A tryptophan stands out among the helices, strands and loops of this site on the target, a Paenibacillus protein containing a butirosin biosynthesis protein H N-terminal domain. Facing it is a 92-residue minibinder. Nothing here is measured: structures and effects on binding are all model predictions.

Target: MGVKELELVIPPIVGYQYVAYPLCTALAREEALPWFYSNFIHLYCHQDLEGERASQSVPLTFYGEDFMRCPWLITQKLEREFVLDSQRGIVEFLVNSINSGYTISLYVDEFYIPRRRVYRQMHYAHDILVYGYDDGKRAFFVLGYDEEMQFRKTLVPFHEMEQGFQHLEWTDRYEEQIYLYKFNRAGSYSLDPAFIQESLEQYLSGCDVSRPRRGTADPLDLAFGVNVYPALIRNMPALVRKRDIRPIHILWEHKKTMGMRIDYLCGRQLLAPAFTGCFRPIEERALTLRHVLMKYALTGDDAVLNKGIDEMTSLMDSEKQILESVAEALGHRIAPQPSVT

Starting binder: MREVREIEFTGEPEGFFPTYPLVVPMEDADGKPDALLSFTPDGEAVLLLDDVVKVRAEATLESLGDGRYRLTLIDASDEQFEAIARLIERAR

Computed backbone of the complex, before any changes:
């Protein structure tokens, strides 16, 4: 009888699903843009990617994002045990959640999930986003990385979703969490150029921005802001050995998002129009660095690696020059001109 | 009106941990890789030639089995399509 598909967008940040999935819902409406462009400025990287704590967390990513406190999301977090113990099971739970306007992020055993790389090949716990259903087809609408490693919408039959949920074996409490996200129509967030300017200056100085969180999280040995560049250079041998492109991919997504932020601020008349597009060369150079790591891994040619290291240093310097100008322009606090009505 | 162009090729995609993009390396006549065709996870094909981005276009990639692929480009210019087609022809 029913087909229901919740509104979502593919965000500019998809490299880690724990960031991507809530953003799919939050950014579905333009009201979230002031919040989005005021955040995702801070980066961190582990100082030593082979240190004892580094294997238990993300090597390089955005720092300080808390989707439980996002003004544009109503977020629910529960353990999967609540669904396993219910008489109704996972299929009815997902349908009821979607009918209430929630998208759902959960771990499943992808051995049972069609259009995943390990389907019927290997048991593998991984998170997926469920955002709709078609009761006539007896299938869910699901978002995640498919068998071709594309972040893509696919159909998952109800019975295979049930198998993937019920047969998942795990030893990590993190995989026991189910997250539900709904756009918060009662949300509020005003653009704050002074906050953006302060965040840019902290990024440019490599400021350790972890202090407000030390009451709730164990300290880690992290490089912050522009200091991620020397941390990446020091850790390059480990990335090559592991064929791990994630740190450079996230670096690229940060530059992509920074360019979008600058253009947004220009459109809001908080930066002169001459800044529009100024970050595109930085974004393209970061994209090229991503490919340089792949090329080195494929060829073993040390000249490729050395060129990539030199480009990282040059890219850091170029980015700093542009962002220093942006922060200075915001610091002058040019009053926004009213939009012509 | 969106213009759709397709090309099929045989490739040996490389996985990276975690395997986000599909990477298809391409080689010149001396066996040196001078081109890299890869994909962003959100649907762009990116061709680097001599470490310079030559093509960046909306695309989909479909596996046809046995190492064969269909690349579909959307609103790519003639120059962008020809750049990819020439490299695919060179690589066989």

Each candidate edits the template, meaning the best binder so far. Edited residues are the binder's, and the residues they touch are the target's.

## Candidate 1: Y20F+L36F

On strand 3, Y20 hydrogen-bonds to the target's G15 backbone and touches I245 and R246; on strand 4, L36 meets H291. The predicted consequence is roughly preserved binding, and the template stays. F20 loses the hydrogen bond but touches I245 and H249, while F36 shifts to K295, perhaps balancing the losses.

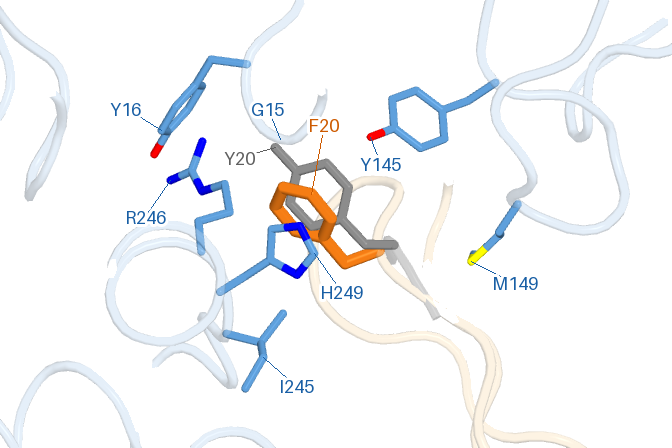
Y20F near target G15, I245 and H249, with the old side chain gray, the new orange and target residues blue. Here and below, any dashes link polar atoms that lie close in one sampled model; the text counts only contacts that most of the models share.

## Candidate 2: T40M

T40, on strand 4, touches the target's tryptophan, W252. Carrying T40M, the modelled complex appears more stable, and this becomes the template. M40 keeps W252, reaches L287 and R290, and hydrogen-bonds through its backbone to Q150. The longer, nonpolar side chain probably fills space that threonine cannot.

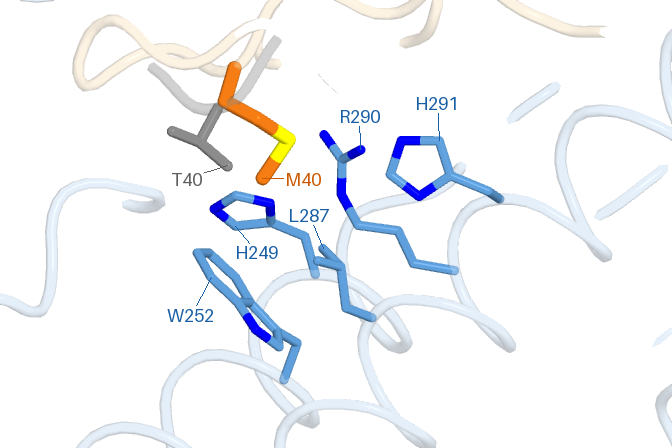
T40M among target W252, L287 and R290.

## Candidate 3: E14Y+P21Y+P41E

E14, on strand 2, forms a salt bridge with target R243, and P21, on strand 3, touches I245. Loop residue P41 nestles against V14, Y145 and H249 and pairs backbones with F151. Predicted binding is far looser than the template's. Y21 gains hydrogen bonds to H249 and R290, but the salt bridge and backbone pairing disappear, and E41 probably repels nearby E253.

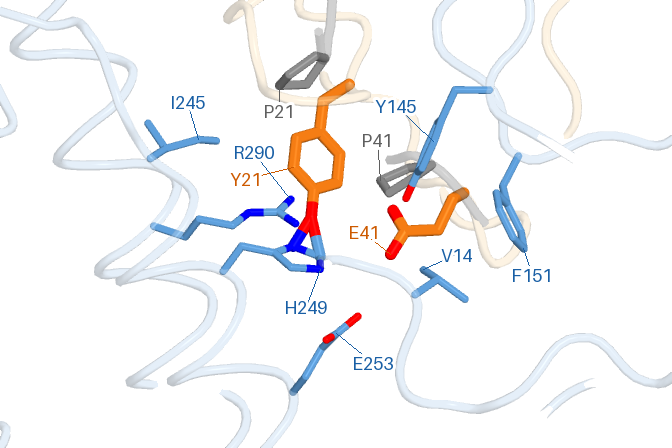
P41E and P21Y near target H249, E253 and R290.

## Candidate 4: D34N+L36K+R56F

On strand 4, D34 grazes target K295, while L36 now lies against M294, K295 and L298. On strand 6, R56 pairs with E283 and touches L287. This variant is predicted to bind far less strongly. The model cannot place it reliably, so new contacts are unknown; lysine beside K295 and the removed arginine are both suspects.

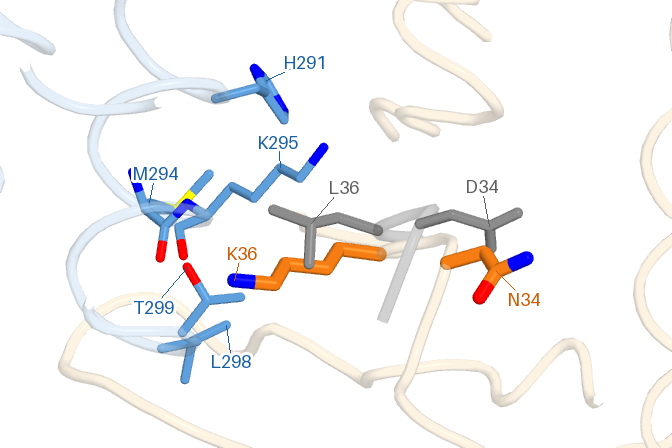
L36K and D34N, laid onto the template's pose, near target M294, K295 and L298.

## Candidate 5: T19S+S63N

T19, on strand 3, skims target G15, Y145, M149 and I245; S63, on strand 6, just reaches E148. The computed consequence is little change in binding, so neither edit is kept. S19 settles against Y145 and N63 hydrogen-bonds to E148, apparently without net benefit.

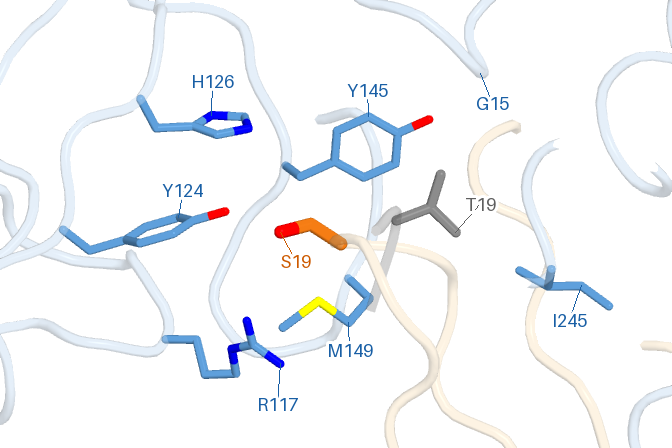
T19S near target Y145, M149 and I245.

## Candidate 6: E14D+R56E

E14 touches target R243 and L298, and R56 touches E283 and L287. With these edits, the modelled complex appears far less stable. The shorter D14 keeps its salt bridge but loses L298, and E56 finds no lasting partner. Repulsion from E283 plausibly contributes.

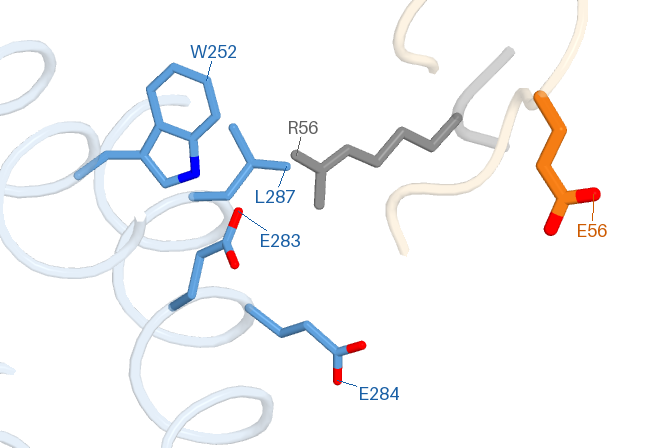
R56E near target E283, E284 and L287.

## Candidate 7: P41N

P41 rests against target V14, Y145 and H249. The prediction is a looser binder than the template. N41 keeps the F151 backbone pairing and hydrogen-bonds to Y145, but loses V14 and H249. Proline's compact ring seems worth more than the added polar bond.

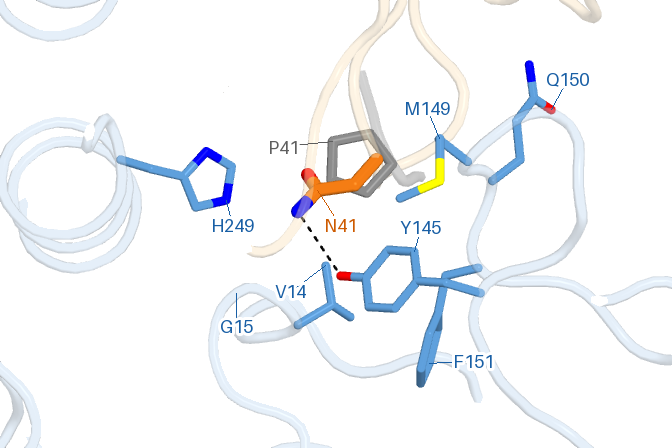
P41N among target V14, Y145 and H249.

## Candidate 8: P18E+A59N

Loop residue P18 touches target R246, while A59, on strand 6, has no regular partner. The variant is expected to bind less strongly. E18 leaves R246 to hydrogen-bond with Y124, and N59 only brushes Q150. Binder F17 loses its backbone bond to target I245, suggesting a less favorable loop position.

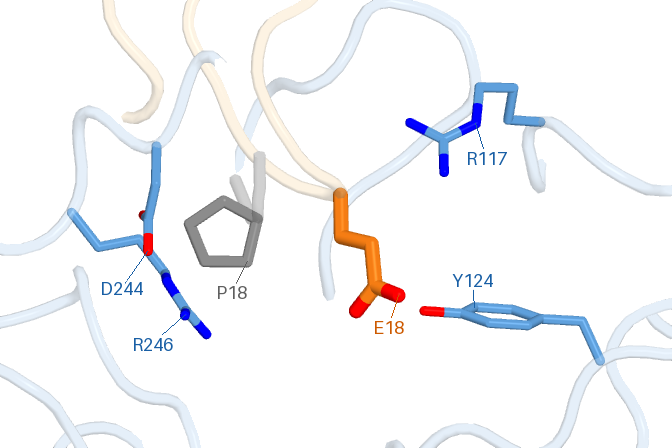
P18E near target Y124 and R246.

## Candidate 9: M40T+P41N

M40 spans target W252, L287 and R290, and P41 pairs with F151. The predicted consequence is greatly weakened binding. T40 retains only W252, and although N41 bonds to Y145, both residues lose their backbone bonds. The drop exceeds that for P41N alone, supporting methionine's value.

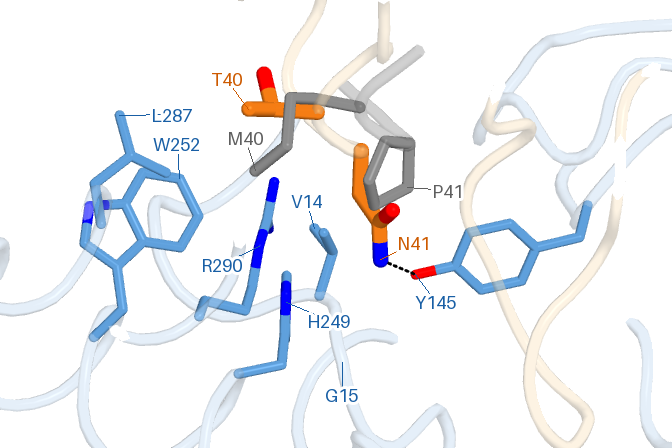
P41N and M40T near target Y145, W252 and L287.

## Candidate 10: P18I+P21A+A59S

P18 touches target R246, P21 touches I245, and A59 stays clear. Carrying these edits, the modelled complex appears more stable, and all three enter the template. I18 reaches Y145 and H249 as well as R246, A21 grazes M294, and S59 remains unengaged. Isoleucine's broader packing is a plausible cause, though no variant isolates it.

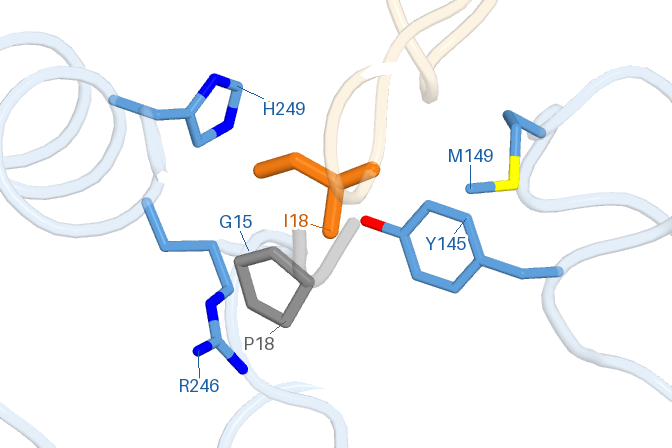
P18I near target Y145, R246 and H249, with the old binder laid onto the new pose.

## Candidate 11: L61K+Y69L

The backbone of L61, on strand 6, bonds to target R152; Y69, on strand 7, skims E148. Predicted binding is on par with the template, which stays. K61 gains a salt bridge to E148, and L69 has no steady partner. Losing the bridge from binder D42 to target K256 may offset the gain.

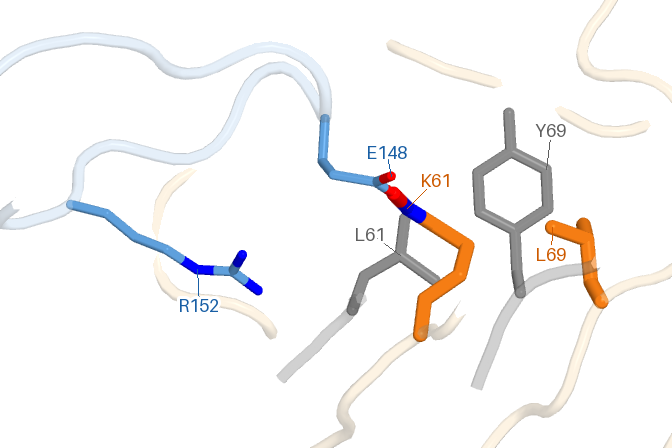
L61K and Y69L near target E148 and R152.

## Candidate 12: E14R+R56S

E14 and R56 form salt bridges with target R243 and E283, respectively. This variant is computed to bind far less strongly. R14 still touches L298 but puts positive charge beside R243, and S56 loses contact. Breaking both charge pairs probably explains the drop.

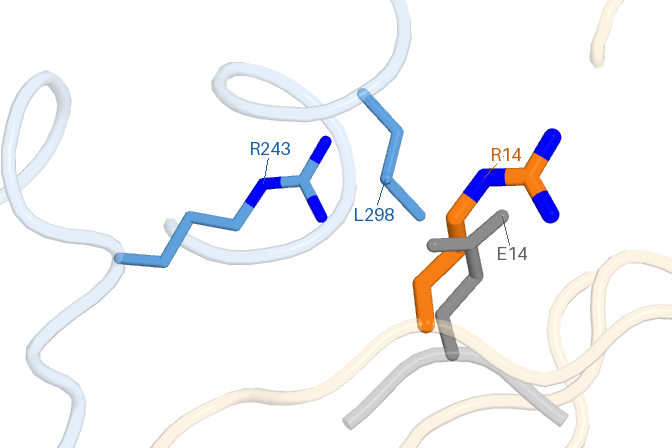
E14R beside target R243 and L298.

## Candidate 13: D34A+L37I+M40D

Along strand 4, D34 grazes target K295, L37 has no lasting contact, and M40 lies against W252, L287 and R290. The predicted consequence is much weaker binding. A34 and I37 are unengaged, and D40 keeps only W252. A short, charged side chain likely suits this spot poorly, though the other edits may contribute.

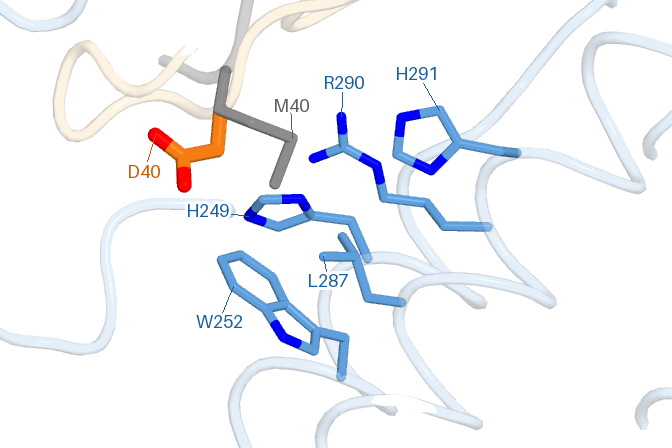
M40D among target W252, L287 and R290.

## Candidate 14: T19S+S63N

This pair returns on a template where T19 presses against target I245 and M294, and the S63 backbone bonds to E148. The modelled complex now appears more stable, and both edits are kept. S19 touches its neighbors only lightly, while N63 hydrogen-bonds to and rests against E148. The pair is neutral in candidate 5, so its benefit seems to depend on the intervening edits, perhaps those at nearby positions 18 and 21.

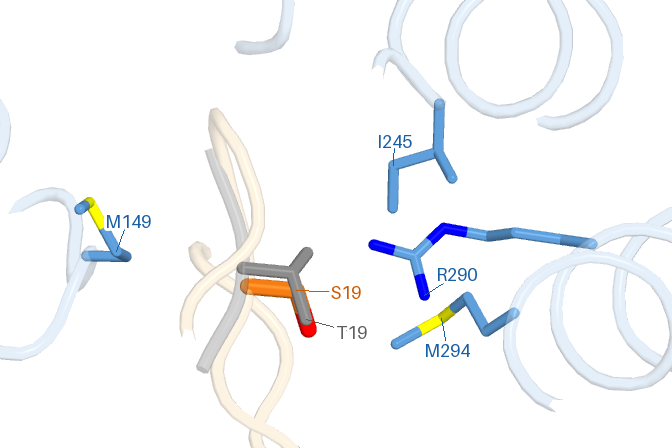
T19S near target M149, I245, R290 and M294.

## Candidate 15: F16A+P41K+L61H

F16, on strand 2, sits among target R243, I245, M294, A297 and L298. P41 pairs with F151, and L61 meets E148 and R152. Predicted binding is far looser, and no trustworthy arrangement emerges from which to read contacts. Removing the aromatic ring and putting lysine in proline's niche could each be costly.

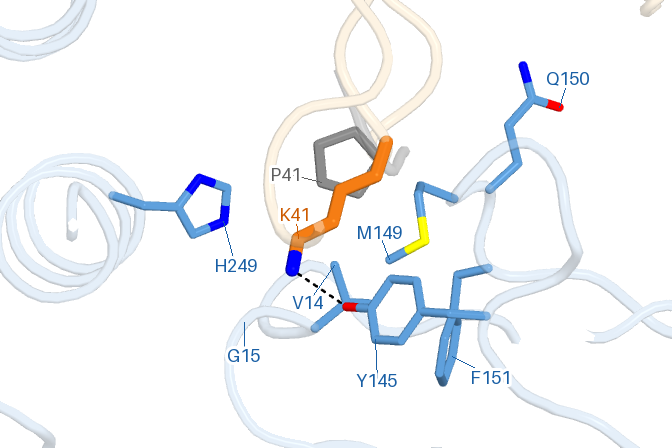
P41K near target V14, Y145, F151 and H249.

## What the target wants

The best design is candidate 14, carrying P18I+T19S+P21A+T40M+A59S+S63N. It has a confidently modelled interface and is predicted to bind far better than the start.

Final binder: MREVREIEFTGEPEGFFISYALVVPMEDADGKPDALLSFMPDGEAVLLLDDVVKVRAESTLENLGDGRYRLTLIDASDEQFEAIARLIERAR

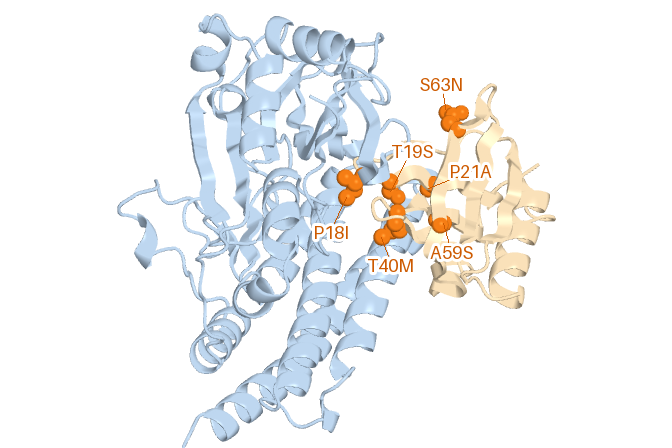
The final complex, with the target pale blue, the binder pale orange and side chains that differ from the start as orange spheres.

The predictions favor a long nonpolar side chain at binder position 40, against target W252, L287 and R290, followed by proline at 41. Single edits support both choices. Combined edits and contacts suggest an aromatic ring at 16 for the patch around target M294, a branched hydrophobic residue at 18, small residues at 19 and 21, and asparagine at 63.

Around this core, the predictions favor complementary charges: binder E14 with target R243, and binder R56 with target E283. Binder D42 and D51 also pair with target lysines, and binder S38 hydrogen-bonds to target H291, though no edit tests these three. The changes to avoid, on this computed evidence, are short polar residues at 40, polar or charged replacements for P41, and like charges facing target R243, E253 or E283.